The starting design was a 118-residue nanobody (VHH) against a HicA family toxin from a type II toxin-antitoxin system of Methanomicrobiales.

Target sequence, possibly one domain of the protein: MKLPRITGEKVISALKKAGFEVVGIRGSHHYLHHPRRGAIVTVPVHSKKTLAPKTLQAILLQAGISPEEFQALL

Starting nanobody: EVQLVESGGGLVQPGRSLTLSCAASGFTDPGPAMGWYRQAPGKQRELVAAIAGDIIVYADSVKGRFTISRDNAKNSIYLQMNSLRPEDTALYYCAALEATELIQKQYWGQGTQVTVSS

The predicted pose of the binder on its target:
């Protein structure tokens, strides 16, 4: 399954649709928490820069979100 | 090599307290996000509490009863669990999220059992 090349901002938007909420920011990393899934993830945000594929893959694994589910949230 | 070692679990009566400890080593990230997860039999693993710098998050079910803290000098986190209930019975895991420009990886300890029973 091939993941898109998208910005951290778009990843955060998709995670919010899945029920995550931003709980804080440390440096370039935005921390998101899903109260019901009991998951916390961090997303690096750099202006207009897309995430490396392995970084996005790790974020989705930590969030418990499949690539198919993620595509539906974009 | 990253290692997370939990301790402090045990069998306690309802209403009592326990403190869990997790010692971390081998991280290249200065101050990774760390936390406690738990898994009861037949349930999915869930976040209990997390700490990343001054960011602290608790599961709703433990707010007011559990307190997470970090001692950076010892590279350790702690979970103070007060007013324990049978529903808190679970295998508790220490977890760390190493998130740098090059690394985005979550690490887990082997778990420590907490059993709350009469």
């Amino acid at each position: 399954m091939k993941l898109p090349r998208i910005t951290g901002e778009k990843v955060i938007s998709a995670l919010k649709k899945a029920g995550f909420e931003v709980v804080g920011i440390r440096g370039s990393h935005h921390y998101l928490h899903h109260p019901r899934r009991g998951a916390i993830v961090t997303v690096p945000v750099h202006s207009k820069k897309t995430l490396a594929p392995k970084t996005l893959q790790a974020i989705l694994l930590q969030a418990g979100i499949s690539p198919e589910e993620f595509q539906a949230l974009l | 090599e990253v290692q997370l070692v939990e301790s402090g679990g045990g069998l306690v009566q309802p209403g009592r307290s326990l403190t869990l400890s997790c010692a971390a080593s081998g991280f290249t990230d200065p101050g990774p996000a760390m936390g406690w997860y738990r898994q009861a039999p037949g349930k999915q693993r869930e976040l209990v509490a997390a700490i990343a710098g001054d960011i602290i998050v608790y599961a709703d079910s433990v707010k007011g009863r559990f307190t997470i803290s970090r001692d950076n000098a010892k590279n350790s986190i702690y979970l103070q669990m007060n007013s324990l209930r049978p529903e808190d019975t679970a295998l508790y895991y220490c977890a760390a999220l190493e998130a740098t420009e090059l690394i985005q990886k979550q690490y887990w300890g082997q778990g420590t059992q907490v059993t709350v029973s009469s």

Nothing was measured at the bench: all structures and effects on binding were computed predictions. Residues are numbered sequentially along each chain, not by an antibody scheme.

The nanobody sat mainly against the target's strands. Ala33 in CDR1 and Ala52 in CDR2 rested on target Tyr31, and the backbone of binder Gly31 hydrogen-bonded to target Arg26. In CDR2, Ile55 lay across target residues Val23 to Arg26 and Tyr31, while Val57 met target Val23 and His33. Framework Leu47 leaned on target Gly38 and Ile40, sharing a backbone hydrogen bond with the glycine. From CDR3, Leu97 touched target Thr42 and Gln104 bonded to that residue's backbone. This design was the first template, the running best on which each trial was built.

## Trial 1: positions 53 and 57

Mutating Gly53 to Ser and Val57 to Ala was predicted to diminish binding greatly. In CDR2, Gly53 had grazed target Arg26, and Val57 had rested against target Val23 and His33. The variant could not be placed reliably on the target, so lost packing and a less flexible loop were only possible explanations.

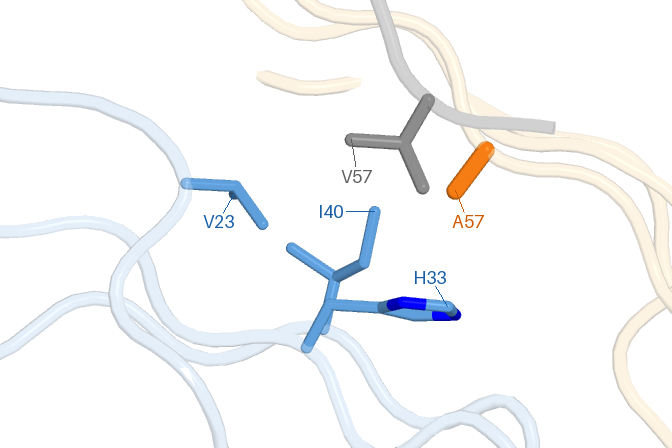
Val57 to Ala with target Val23, His33 and Ile40; the old side chain is gray, the new one orange and the target residues blue. The close-ups each come from a single predicted structure, whose polar contacts are dashed; the text counts only contacts that most of the models share.

## Trial 2: positions 99 and 102

With Ala99 to Val and Leu102 to Glu, both in CDR3, predicted affinity was lower. Ala99 had lightly touched target His29 and Thr42, and Leu102 had lacked a regular partner. No dependable bound structure emerged, and those sparse earlier contacts did not explain the loss.

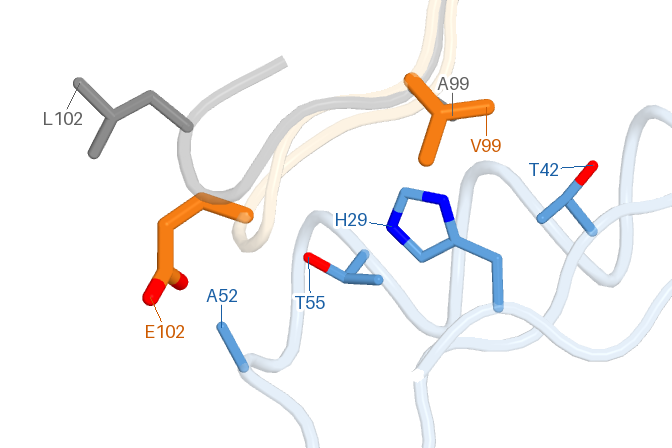
Ala99 to Val and Leu102 to Glu with target His29, Thr42, Ala52 and Thr55.

## Trial 3: positions 31 and 55

Gly31 to Val in CDR1 and Ile55 to Val in CDR2 were together expected to hurt. Both original residues had contacted target Arg26, and Ile55 had covered a broad stretch of strand. The variant's placement was uncertain; branching at position 31 may have strained the loop, or the shorter residue at 55 may have covered too little.

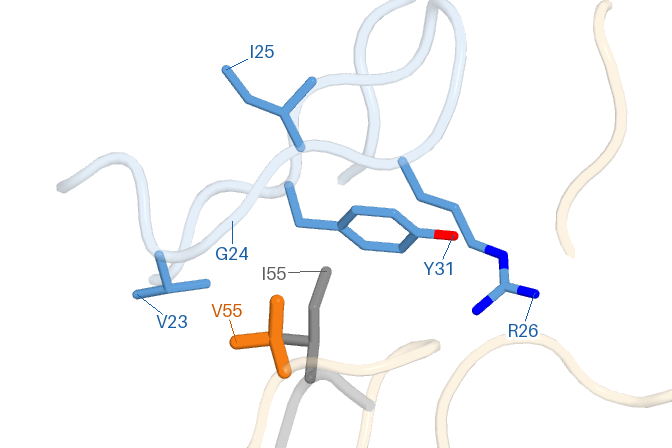
Ile55 to Val with target Val23, Gly24, Ile25, Arg26 and Tyr31.

## Trial 4: positions 52 and 53

A variant carrying Ala52 to Glu and Gly53 to Glu was predicted to bind worse. These small CDR2 residues had sat beside target Tyr31 and Arg26, respectively. Although glutamate can pair with arginine, no convincing complex was found. Two long, charged side chains may have been hard to fit here.

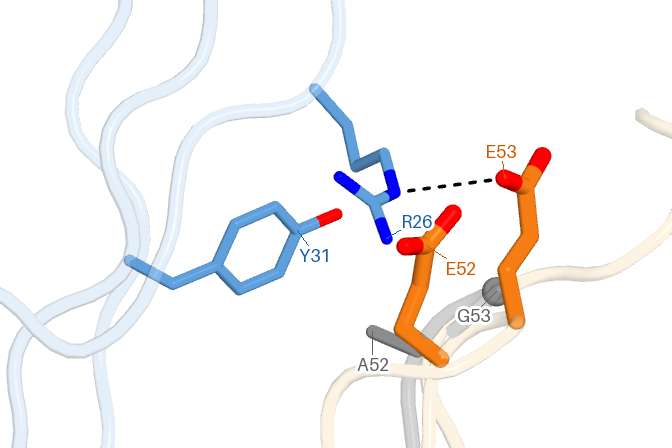
Ala52 to Glu and Gly53 to Glu beside target Arg26 and Tyr31.

## Trial 5: positions 32 and 33

Pro32 to Gly and Ala33 to Leu, in CDR1, were predicted to boost binding greatly, and this variant became the template. Leu33 kept alanine's contact with target Tyr31 and also reached target Ile40, plausibly filling a hydrophobic gap. Position 32 had no lasting contact either way, though glycine may have let the loop settle differently. In CDR3, the Glu101 backbone gained a hydrogen bond to target Thr55. The two mutations' contributions could not be separated.

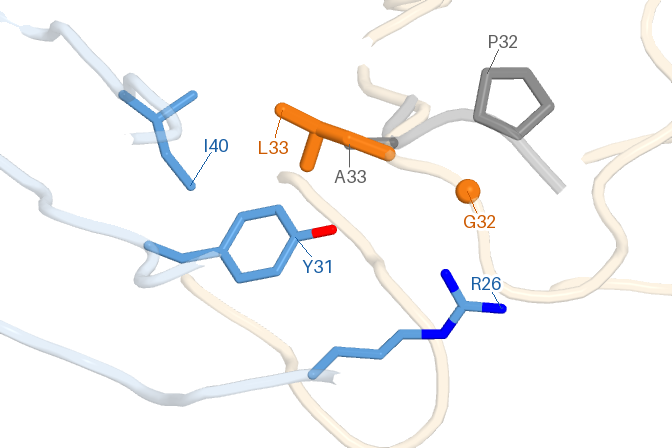
Pro32 to Gly and Ala33 to Leu with target Arg26, Tyr31 and Ile40.

## Trial 6: positions 57 and 101

Predicted affinity was lower after Val57 to Ala and Glu101 to Lys. Ala57 still touched target His33 but no longer reached Val23. Glu101 had rested on and bonded to target His46, besides its backbone bond to target Thr55. Lysine lost these contacts and lay near target Lys49, where like charges probably repelled. Elsewhere, binder Leu47 gained contact with target Ala39, and binder Gln104 left target Ile59.

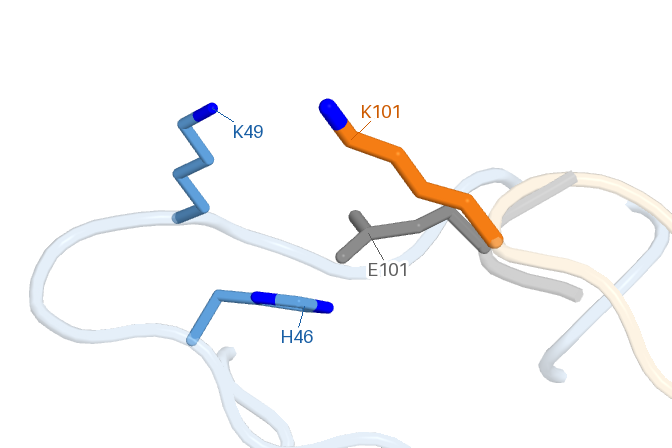
Glu101 to Lys near target His46 and Lys49.

## Trial 7: positions 32 and 99

The pairing of Gly32 to Phe with Ala99 to Val was predicted to be harmful. Phe32, like glycine, found no consistent partner. Val99 exchanged alanine's backbone hydrogen bond to target His29 for packing against His29 and Thr42, while binder Ile55 and Val57 picked up target Ile25 and Ile40, respectively. The added packing did not explain the decline; the lost bond or a changed CDR1 shape might have mattered.

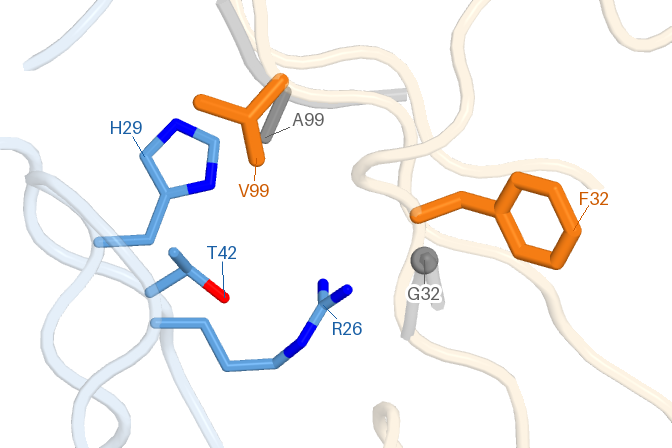
Gly32 to Phe and Ala99 to Val with target Arg26, His29 and Thr42.

## Trial 8: positions 102 and 106

Leu102 to Asp and Gln106 to Arg left predicted affinity about the same, so the template stayed. Asp102 remained at the fringe, just brushing target Thr55. Where Gln106 had only skimmed target Gln62, arginine hydrogen-bonded to it and to the backbone of target Ile40. Binder Ile55 also reached target Ile25. The new bonds may have merely repaid the cost of displacing water and ordering a long side chain.

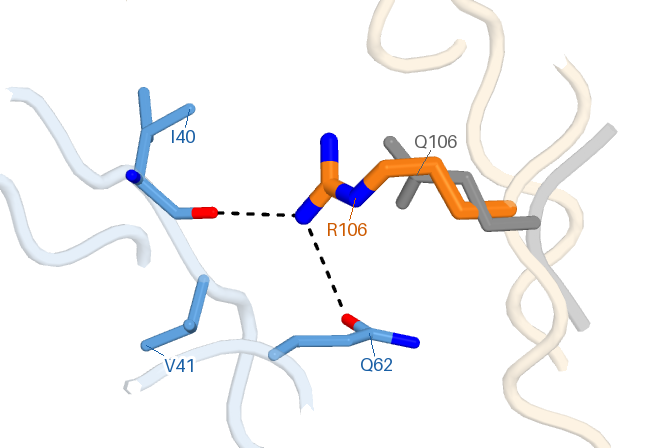
Gln106 to Arg with target Ile40, Val41 and Gln62.

## Trial 9: positions 98 and 99

Glu98 to Gln and Ala99 to Val were predicted to be harmless but offered no gain, and were not kept. Neither residue at 98 engaged the target steadily. Val99 lay against target His29 in place of the earlier backbone bond, while binder Ile55 gained target Ile25 and binder Gln104 lost target Ile59. This cast suspicion on Phe32 in trial 7, although Gln98 could have offset a cost of valine.

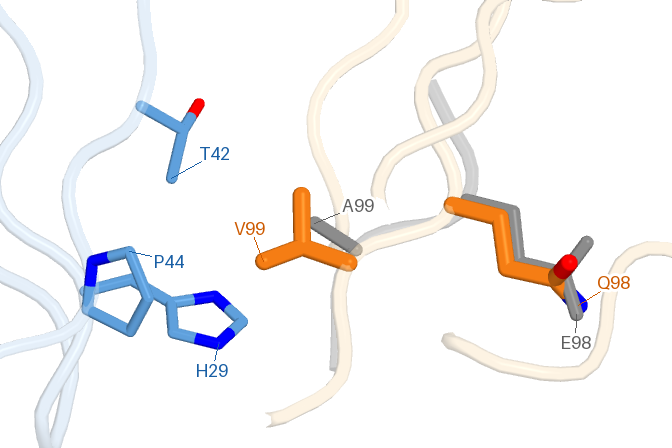
Glu98 to Gln and Ala99 to Val with target His29, Thr42 and Pro44.

## Trial 10: positions 33 and 55

Changing Leu33 to Ile and Ile55 to Phe was expected neither to help nor to hurt, and the template was retained. Ile33 held target Tyr31 and Ile40 and added Val41. Phe55 kept target Gly24 and Tyr31 but traded Val23 for Ile25. New hydrogen bonds joined the backbones of binder Pro30 and Gly31 to target Arg26 and Tyr31, and binder Glu101 to target Ser28. The patch apparently accepted other hydrophobic shapes without rewarding the extra contacts.

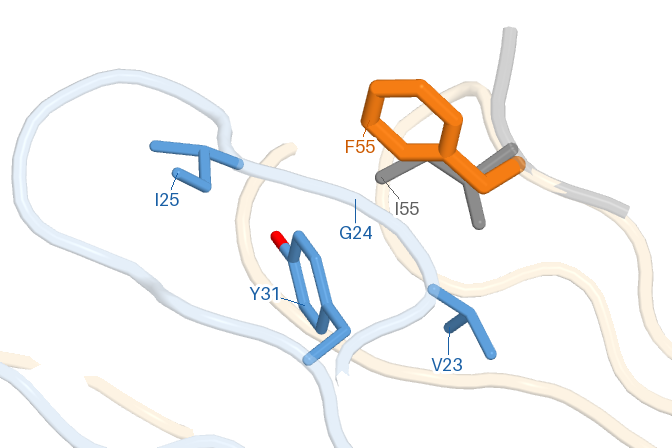
Ile55 to Phe over target Val23, Gly24, Ile25 and Tyr31.

## Trial 11: positions 55 and 101

With Ile55 to Gln and Glu101 to Leu, the nanobody was predicted to bind much worse. A polar amide replaced the hydrocarbon that had covered target Val23, Gly24 and Tyr31, and a hydrocarbon replaced the acid that had bonded to target His46. Either mismatch could have been responsible, but there was no trustworthy complex to inspect.

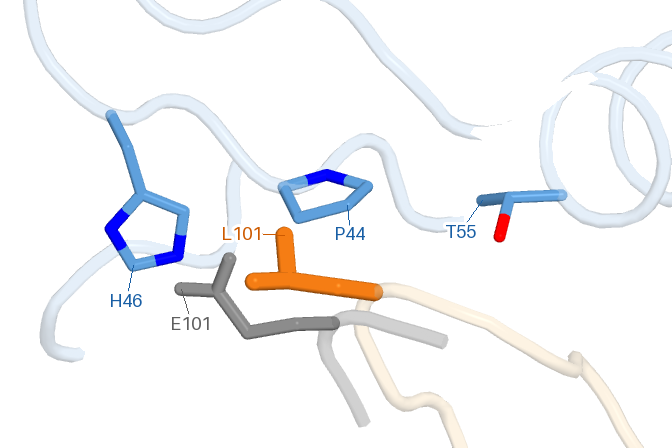
Glu101 to Leu with target Pro44, His46 and Thr55.

## Trial 12: positions 55 and 99

Ile55 to Leu and Ala99 to Asn were expected to hurt badly. Locally, little looked amiss: Leu55 touched the same target residues as isoleucine, and Asn99 kept the backbone bond to target His29 while adding a bond to the backbone of target Thr42. However, binder Gln104 lost its own bond to that backbone and its contact with target Ile59, and binder Glu101 lost its bond to target Thr55. Asparagine may have competed with Gln104 and unsettled CDR3, though it was not tested alone.

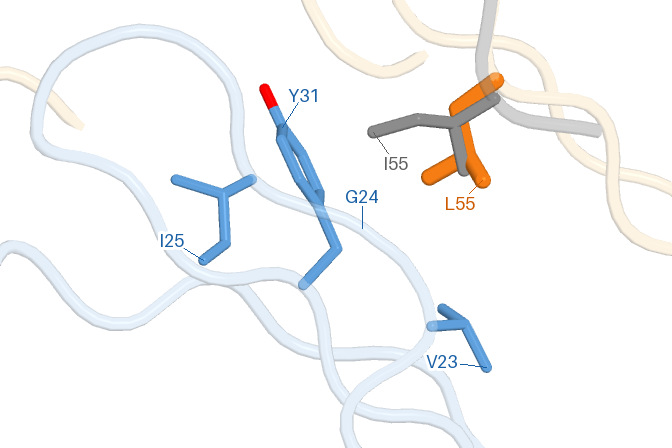
Ile55 to Leu over target Val23, Gly24, Ile25 and Tyr31.

## Trial 13: positions 57 and 101

Predicted affinity was far lower with Val57 to Tyr and Glu101 to Gly. The variant had no well-defined position on the target. Tyrosine may have been too large for valine's place against target Val23 and His33, while glycine removed the side chain that had engaged target His46 and may have loosened CDR3.

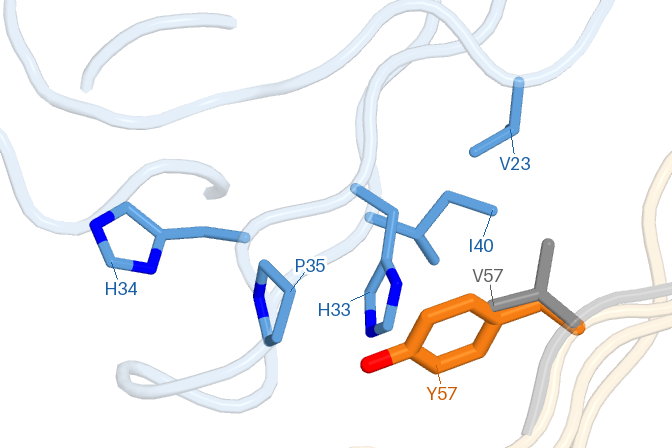
Val57 to Tyr, laid onto the template's pose, with target Val23, His33, His34, Pro35 and Ile40.

## Trial 14: positions 52 and 97

Ala52 to Gln and Leu97 to Thr were predicted to diminish binding. Gln52 still met target Tyr31, but the shorter Thr97 gave up leucine's contact with target Thr42. Binder Gln104 left target Ile59 and hydrogen-bonded to target Gln62. Lost packing under CDR3 and crowding at position 52 were both plausible causes.

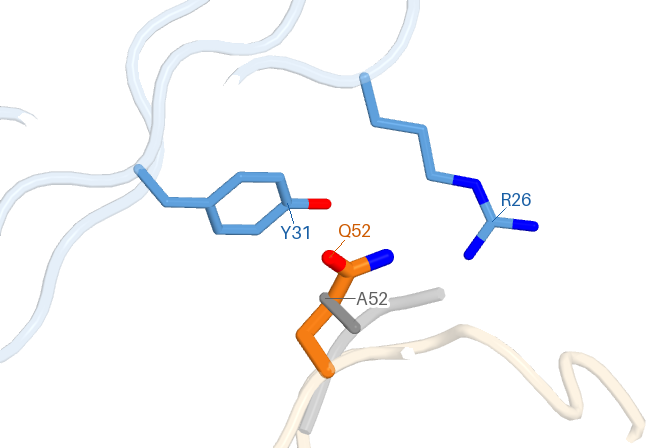
Ala52 to Gln beside target Arg26 and Tyr31.

## Trial 15: positions 53 and 99

The variant with Gly53 to Ala and Ala99 to Thr was predicted to bind worse. Ala53 only grazed target Arg26, as glycine had. Thr99 rested on target His29 without the former backbone bond, and binder Glu101 lost its hydrogen bond to target His46. The contacts did not settle the cause; CDR2 may also have relied on glycine's backbone freedom.

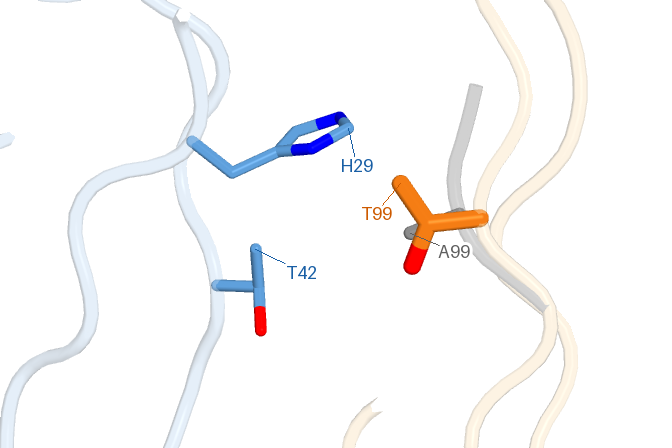
Ala99 to Thr with target His29 and Thr42.

## Trial 16: positions 102 and 103

Leu102 to Asp and Ile103 to Asp were predicted to be helpful, and both passed into the template. The two hydrophobic residues had hardly reached the target helix. Both aspartates made backbone hydrogen bonds to target Thr55, and Asp103 lay against target Lys54, whose positive charge may have favored an acidic neighbor. Binder Ile55 gained target Ile25, while binder Gln104 lost target Ile59. Asp102 had been part of a neutral pair in trial 8, hinting that Asp103 or the combination mattered.

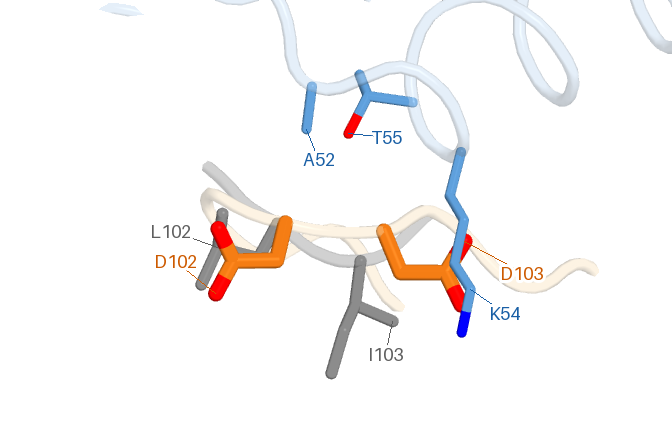
Leu102 to Asp and Ile103 to Asp with target Ala52, Lys54 and Thr55.

## Trial 17: positions 98 and 99

On this template, Glu98 to Gln and Ala99 to Val gave higher predicted affinity and were carried forward. Val99 settled against target His29, which alanine had by now only brushed. Position 98 still had no regular partner, and binder Glu101 lost its hydrogen bond to target His46. The same pair had made no difference in trial 9, so its effect depended on the new aspartates. They may have repositioned the loop, or made it useful to shed a nearby negative charge.

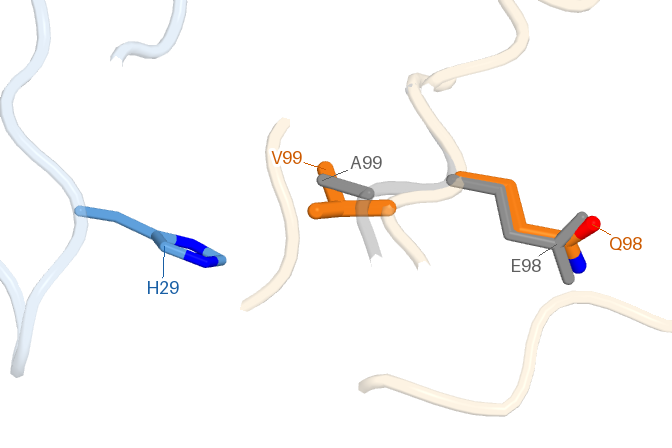
Glu98 to Gln and Ala99 to Val with target His29.

## The resulting design

The best design came from trial 17 and was predicted to bind far better than the start. It carried Pro32 to Gly, Ala33 to Leu, Glu98 to Gln, Ala99 to Val, Leu102 to Asp and Ile103 to Asp. Its interface was modelled with confidence and included a salt bridge from binder Asp29 to target Arg26.

Final nanobody: EVQLVESGGGLVQPGRSLTLSCAASGFTDPGGLMGWYRQAPGKQRELVAAIAGDIIVYADSVKGRFTISRDNAKNSIYLQMNSLRPEDTALYYCAALQVTEDDQKQYWGQGTQVTVSS

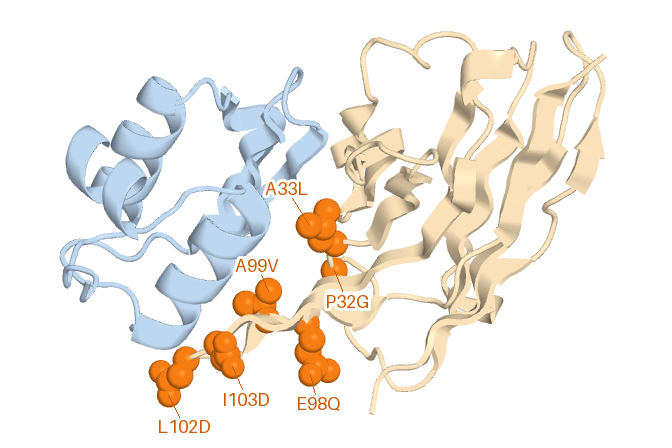
The whole final complex, with the target pale blue, the binder pale orange and side chains that differ from the start as orange spheres.

## What the predictions favored

On the target's strands, the predictions favored hydrophobic cover: binder Leu33 across target Tyr31 and Ile40, a sizeable nonpolar residue at binder position 55 over target Gly24 and Tyr31, and binder Val57 against target Val23 and His33. Ile33 with Phe55 served about equally well. Framework Leu47 held the target strand at Gly38, while binder Asp29 and the Gly31 backbone engaged target Arg26.

In CDR3, they favored aspartates at 102 and 103 beside target Lys54 and Thr55 and, once those were present, Gln98 together with Val99, the latter against target His29. Binder Gln104 kept its hydrogen bond to the backbone of target Thr42.

Because mutations came in pairs, the warnings about single positions were tentative. Predicted binding fell in every variant that enlarged binder Gly31, Gly32, Ala52 or Gly53, replaced Val57, Leu97 or Glu101, put Val, Leu or Gln at 55, or put polar Asn or Thr at 99.